# Substitutions in a minibinder against a Rhizobiaceae immunity protein

The target is an Immunity protein 45 domain-containing protein from Rhizobiaceae, possibly a single domain of it: MQKLIELNFEAIARGAIFRVRGQYPYENVVDFMVVETSVSERPLGIMVATGYSAGHTFVRPPPEAILTGTKMLSTAWLKENWAEWIYPACPVGEVFFLEHYPAPEL

The starting design is a helical minibinder of 74 residues: NRDEEFAEAVEQHVKIILKELAGIKDPEAAIEEFLESVEFLTHLGGDDPQDQKIVAEYIEKMLKGFLEIRKALQ

Folding the sequences together gives this model.
């Protein structure tokens, strides 16, 4: 599982997962997912994807977080602004990244 | 201390939410996001009465901060 800080590509699309150590009230491991929002000024949000709080979008990063000309998060912005904008309880160097949520076999 | 840890978690979210709200010009969009944030924070309080009390205190602070932001943008 790759770390966010190790990513070499410019942009992170909706559906991507940030897997982190959570602090109370989150579970010990919590996933945050990049989602679309209904707010045109903030086209992307970060949703809790696992646990008791799943389904809640808790932050909609500012326009400068969007890679120019895309509907994707700037990887560079996210690395530089993780603590200020996303989840300071997990250091940015300990954030794991999944490009997509892995669908299990049925 | 669980209560201090929870209060810090709520405070961190409220600070980020207020920073987000300060950048939203459209008052209807800002109100929608504020209300969604209230729902989110209320859910974080879960069923523990002390956690619910802490959340209520920070929601009040968030409301006051939001109103000041909207006043400053007019």
């Amino acid at each position: 599982m790759q770390k966010l800080i190790e990513l070499n590509f410019e942009a992170i699309a909706r559906g991507a997962i940030f897997r982190v150590r959570g602090q109370y009230p989150y579970e010990n491991v919590v996933d945050f997912m990049v989602v679309e929002t209904s707010v045109s000024e903030r086209p992307l949000g970060i949703m809790v994807a696992t646990g008791y709080s799943a389904g809640h979008t808790f932050v909609r990063p500012p326009p400068e977080a969007i890679l120019t000309g895309t509907k994707m998060l700037s990887t560079a912005w996210l690395k530089e602004n993780w603590a200020e904008w996303i989840y300071p309880a997990c250091p940015v160097g300990e954030v794991f990244f999944l490009e997509h949520y892995p669908a299990p076999e049925l | 201390n669980r209560d201090e840890e929870f209060a810090e978690a709520v405070e961190q979210h409220v600070k980020i939410i207020l920073k987000e709200l300060a950048g939203i010009k459209d008052p209807e969009a800002a109100i929608e996001e504020f209300l969604e944030s209230v729902e989110f924070l209320t859910h974080l309080g879960g069923d523990d009465p002390q956690d619910q009390k802490i959340v209520a205190e920070y929601i009040e602070k968030m409301l006051k901060g939001f109103l000041e932001i909207r006043k400053a943008l007019q």

The site is built mostly from target loops. One stretch presents Q23, Y24, P25 and Y26, and another presents Y52, S53, H56, F58, V59 and R60. The target's E84 and W85 lie in a helix, and its loop residues E41, R42 and P88 also take part. The binder meets this mixture of aromatic and charged side chains mainly with helices 1 and 2.

All structures and effects here are computed rather than measured, with each outcome drawn from a comparison of predicted interfaces. Every round modifies the baseline, the best design up to that point.

## Round 1: F40H

With F40H in binder helix 2, the modelled interaction gets weaker. F40 rests against target H56 and F58, whereas histidine reaches only H56. Binder H13 and D51 also lose their packing against target Y26 and Y24, respectively. A smaller, more polar ring probably covers this aromatic patch less well, and F40 stays.

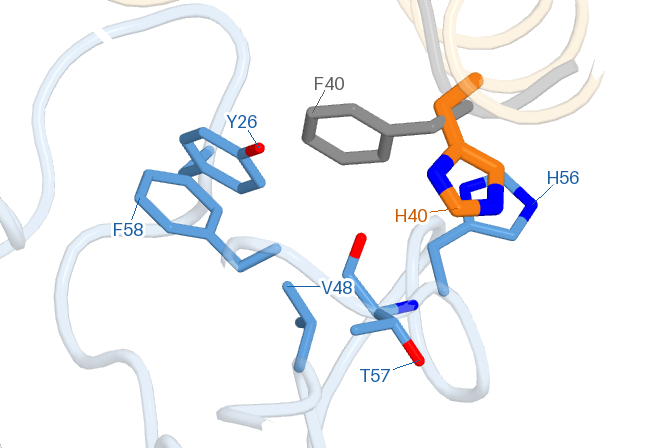
F40H beside target Y26, H56 and F58, with the old side chain in gray, the new one in orange and target residues in blue. Each close-up shows one of several predicted models, with close polar atoms joined by dashes; the text counts only contacts that most of the models share.

## Round 2: E5V and F6L

Together, E5V and F6L in helix 1 are predicted to stabilize the complex. Position 5 only grazes target Q23 and Y24 before and after, and leucine lies against target Y24 and P25 as phenylalanine does. The contacts do not explain the gain, and neither substitution can be credited alone. Both enter the baseline.

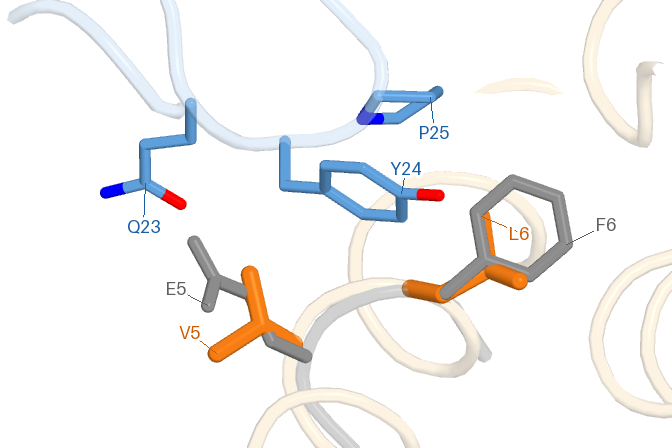
E5V and F6L beside target Q23, Y24 and P25.

## Round 3: E39T

E39T in helix 2 leaves predicted affinity about the same. Glutamate and threonine each just brush target H56, so the charge at this position seems to matter little. The baseline keeps E39.

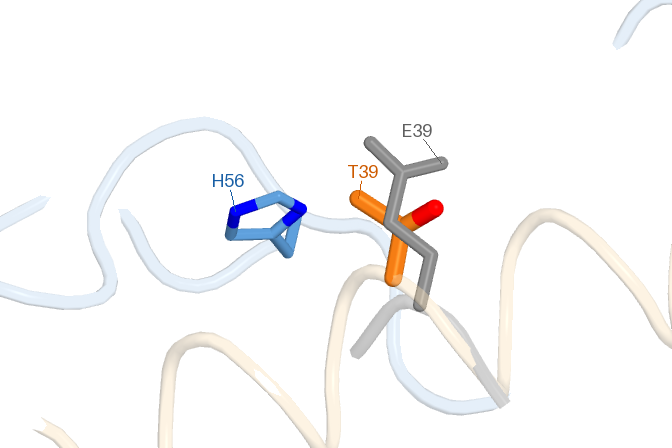
E39T next to target H56.

## Round 4: H43L

The H43L variant is expected to be a much weaker binder. In the baseline, H43 of helix 2 sits against target Y52, S53 and H56 and hydrogen-bonds to the Y52 backbone. Leucine's side chain cannot make that bond, which may contribute, but the variant cannot be placed reliably on the target and its contacts are unknown. H43 is retained.

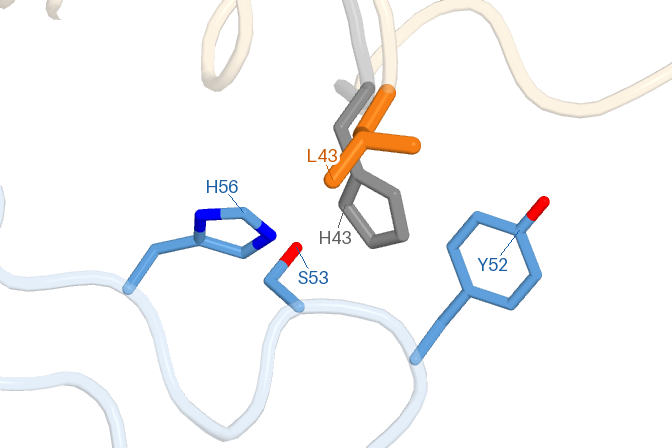
H43L with target Y52, S53 and H56.

## Round 5: F40I

The modelled interface deteriorates sharply with F40I. Like histidine in round 1, isoleucine touches target H56 but loses target F58. Since isoleucine is nonpolar, hydrophobicity alone appears insufficient, and both results suggest a need for the reach and broad face of the phenyl ring. The baseline is unchanged.

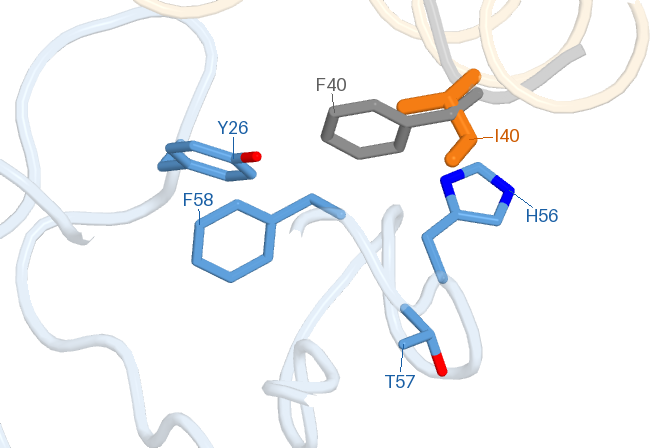
F40I among target Y26, H56, T57 and F58.

## Round 6: D51F

Predicted affinity is far lower with D51F in helix 3. Aspartate both touches target Y24 and hydrogen-bonds to it, while phenylalanine keeps only the packing. Pairing two aromatic rings can look attractive, but here the tyrosine seems better served by a polar partner. D51 remains.

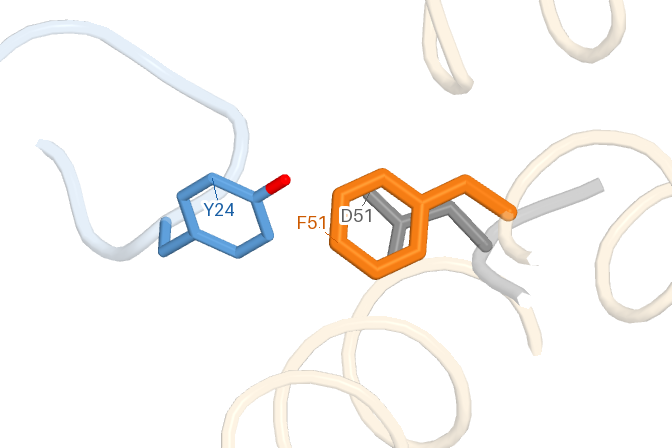
D51F facing target Y24.

## Round 7: E20L

E20L in helix 1 is predicted to destabilize the complex. E20 lies against target V59 and R60, forms a salt bridge with R60 and hydrogen-bonds to that residue's backbone, while its own backbone bonds to target R42. Leucine trades all this for packing against target R42 and W85, and binder K19 loses its hydrogen bond to the target E84 backbone. The new packing apparently cannot repay the lost polar interactions, so E20 stays.

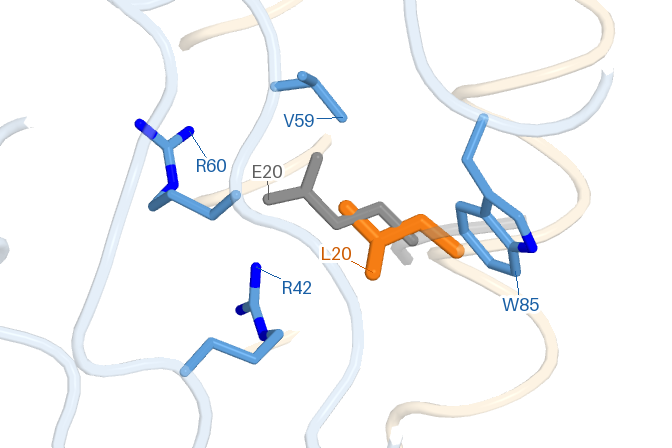
E20L with target R42, V59, R60 and W85.

## Round 8: E20Q and E33H

When E20Q is combined with E33H, the modelled interaction gets much weaker. Both glutamates, one in helix 1 and one in helix 2, form salt bridges with target R60. Q20 hydrogen-bonds to the backbone of target F58 and R60, and H33 still touches R60, but both bridges are gone, as is binder K19's bond to the target E84 backbone. Lost charge pairing is a plausible cause, although the two effects cannot be separated. Neither substitution is kept.

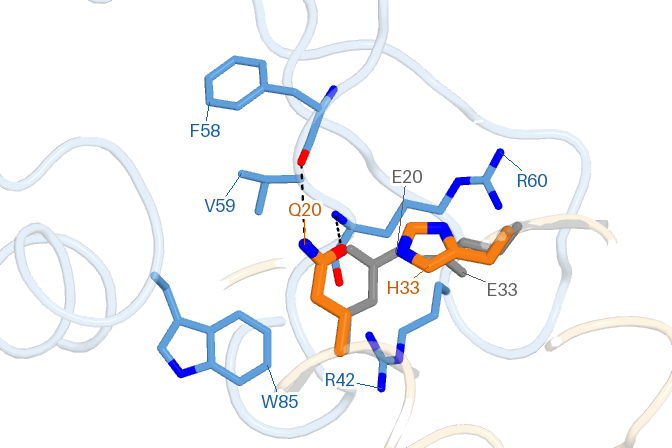
E20Q and E33H around target F58, V59, R60 and W85.

## Round 9: K19L

With K19L in helix 1, the modelled interface is about as good as before. Lysine's salt bridge to target E84 and its hydrogen bond to that residue's backbone disappear. Leucine instead leans on target E84 and W85, and binder I16 gains contact with target I86. Packing may offset the loss, or the salt bridge may be worth little. The baseline keeps K19.

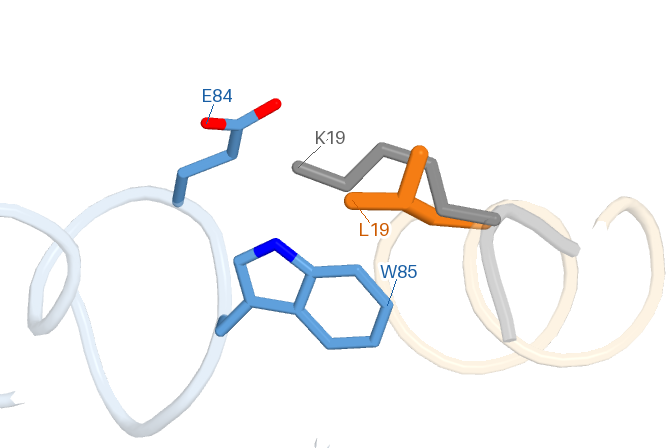
K19L beside target E84 and W85.

## Round 10: I16H

I16H in helix 1 lowers predicted affinity greatly. Isoleucine nestles against target V59 and W85, a nonpolar setting that suits it. Histidine keeps W85 and hydrogen-bonds to the target E84 backbone, but gives up V59. Binder K19 and E20 also lose hydrogen bonds to target E84 and R42, respectively. The polar ring probably fits poorly and unsettles its neighbors, and I16 is retained.

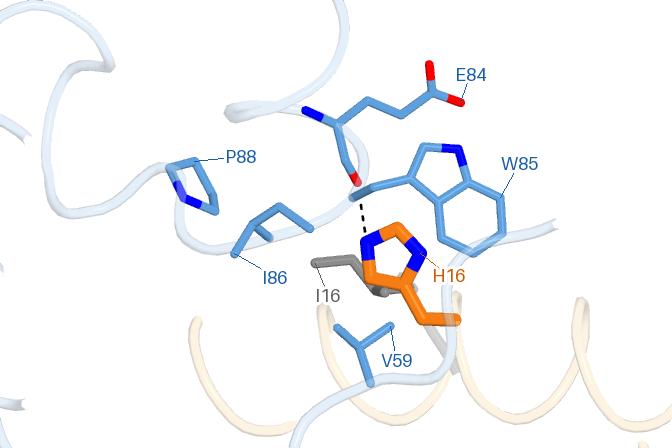
I16H among target V59, E84, W85, I86 and P88.

## Round 11: D26R

The variant carrying D26R, in the loop after helix 1, is expected to be a weaker binder. Aspartate hardly reaches target E41. Arginine might seem a natural partner for that glutamate, yet it only skims target S40 and E41 and forms no salt bridge. These marginal contacts leave the decline unexplained, and D26 stays.

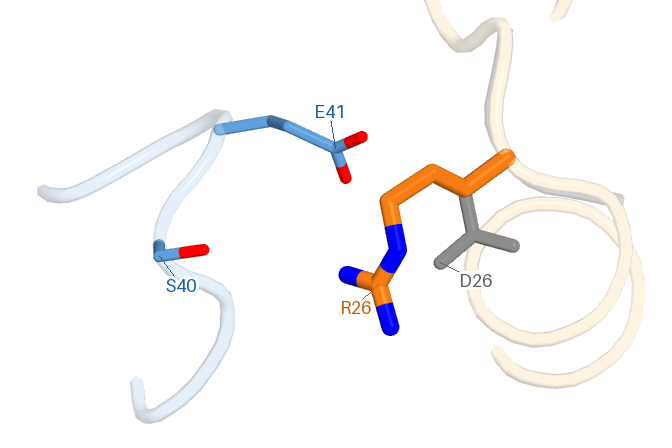
D26R near target S40 and E41.

## Round 12: A9T

The modelled interface improves with A9T in helix 1. Alanine scarcely meets target Y24 and P25. Threonine hydrogen-bonds to target Q23 and the Y24 backbone and fits against P25 and Y26 in the same loop. Binder V5 and I16 also gain contact with target Q23 and E84, respectively. With both a hydroxyl and a methyl group, threonine seems well matched to a loop offering polar atoms beside rings. T9 joins the baseline.

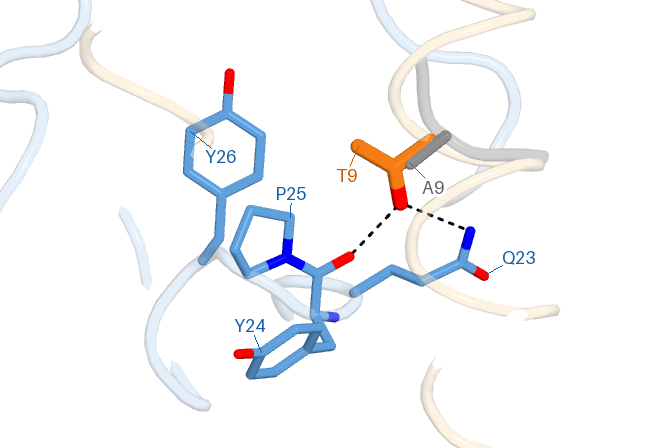
A9T against target Q23, Y24, P25 and Y26.

## Round 13: H13M

H13M in helix 1 is predicted to destabilize the complex severely. Histidine contacts target Y26, F58 and Y87 and hydrogen-bonds to Y26, whereas methionine merely touches Y26. Along the helix, binder V5 loses its packing and T9 its bond to target Q23. A flexible, nonpolar chain is probably a poor stand-in for a hydrogen-bonding ring in this aromatic cluster. H13 remains.

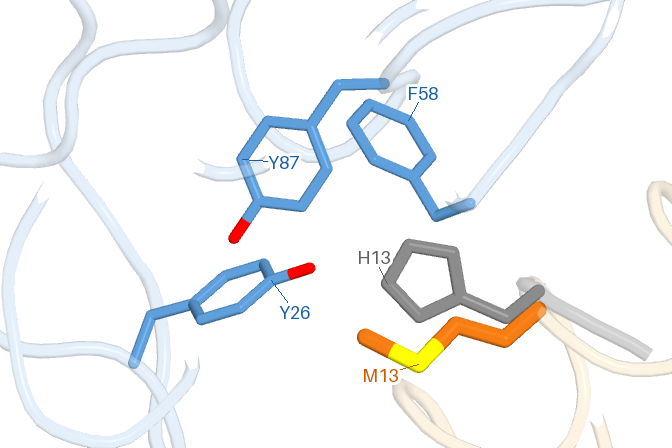
H13M with target Y26, F58 and Y87.

## Round 14: K19W and L44A

Predicted affinity is much lower when K19W and L44A are made together. In the baseline, K19 engages target E84 and W85, and L44 of helix 2 covers target P25 and Y26. The variant yields no trustworthy arrangement of the complex. Tryptophan may be too bulky where leucine is tolerated, or alanine may leave a gap, but neither can be singled out. Both are discarded.

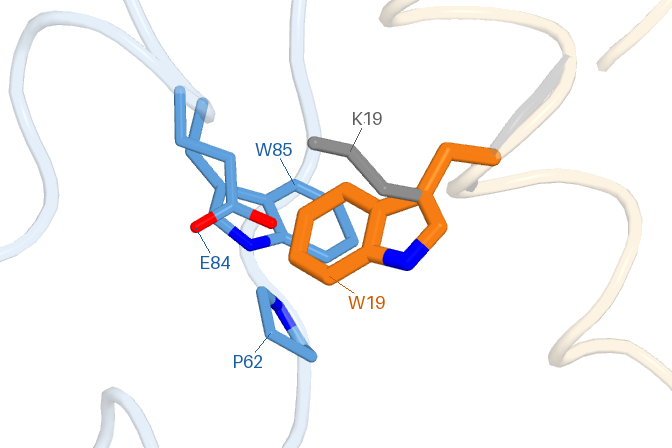
K19W near target P62, E84 and W85, with the variant superimposed on the baseline's pose.

## Round 15: L44R

L44R makes the modelled interaction far weaker. Arginine still lies against target P25 and Y26, and it adds hydrogen bonds to the P25 backbone and target S53. However, binder H13 loses both its hydrogen bond and its packing with target Y26, and binder T9 loses contact with that tyrosine too. The disruption around it appears to outweigh the new bonds, so L44 is kept.

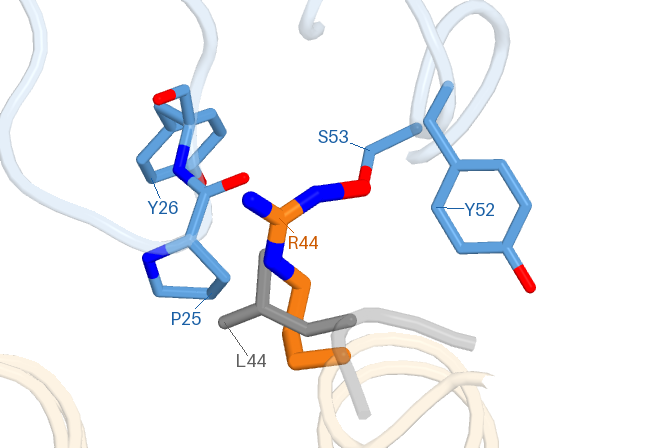
L44R among target P25, Y26, Y52 and S53.

## Round 16: V5I

The V5I variant is expected to bind about as well as the baseline. Valine and isoleucine both rest on target Q23 and Y24, and the extra carbon finds no new partner. V5 stays.

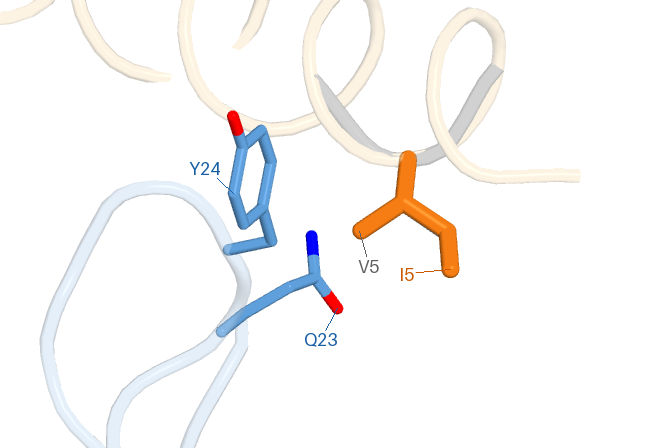
V5I beside target Q23 and Y24.

## Round 17: E33V

With E33V in helix 2, the modelled interaction gets stronger. Valine gives up the salt bridge to target R60 but stays in contact with it. Meanwhile binder E20 gains packing against target V59, and binder E32 gains a hydrogen bond to target S38. Because binder E20 and E36 still pair with the arginine, the charge at position 33 is probably dispensable. This suggests that round 8 suffers from losing E20, introducing histidine, or both. V33 is carried forward.

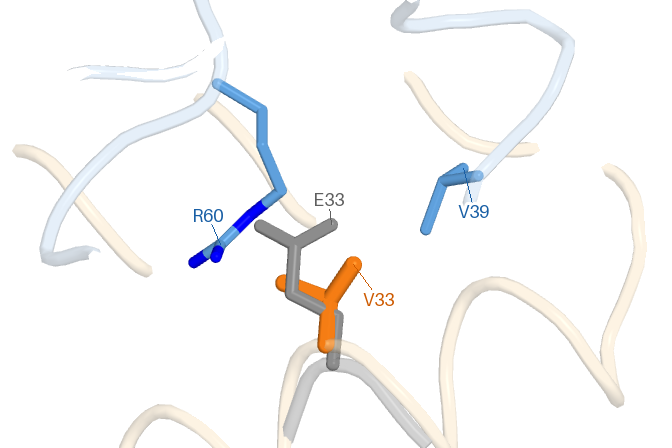
E33V next to target V39 and R60.

## The final design: E5V, F6L, A9T and E33V

The round 17 variant ranks best overall, and its predicted affinity is far higher than that of the starting design.

Its sequence is: NRDEVLAETVEQHVKIILKELAGIKDPEAAIEVFLESVEFLTHLGGDDPQDQKIVAEYIEKMLKGFLEIRKALQ

The interface is predicted with confidence. In this model, binder R2 and D51 both hydrogen-bond to target Y24. Binder D47 hydrogen-bonds to target Y52, while binder H43 keeps only its packing against target H56.

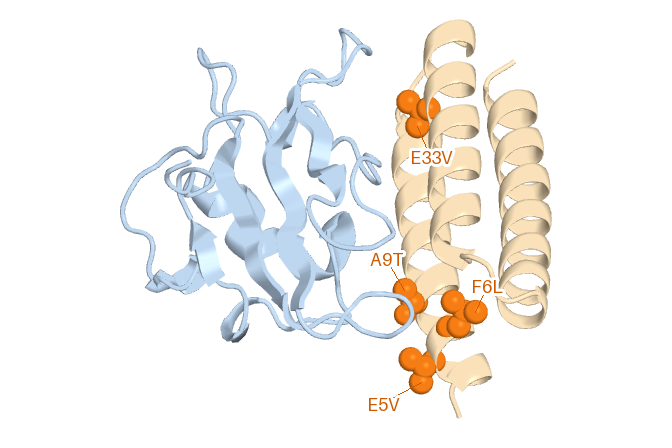
The final complex, with the target in pale blue, the binder in pale orange and the side chains changed by E5V, F6L, A9T and E33V as orange spheres.

## What this target wants from a binder

On binder helix 1, the predictions favor a small hydrogen-bonding threonine at position 9 for the target's Q23 to Y26 loop, histidine at 13 for target Y26 and F58, a nonpolar isoleucine at 16 for target V59 and W85, and glutamate at 20 for target R60. Valine at 5 and leucine at 6 are favored as a pair.

On helix 2, they favor a phenyl ring at 40 that spans target H56 and F58, histidine at 43, and leucine at 44 over target P25 and Y26. Valine suits position 33 when nearby glutamates still pair with target R60. On helix 3, aspartate at 51 gives target Y24 a polar partner. Binder positions 5, 19 and 39 have some latitude, accepting isoleucine, leucine and threonine, respectively.

The predictions argue against the nonpolar replacements tried at binder positions 13, 20, 43 and 51, against histidine at 16, against smaller side chains at 40, and against arginine at 26 or 44. They favor a new hydrogen bond where it leaves the neighboring contacts intact.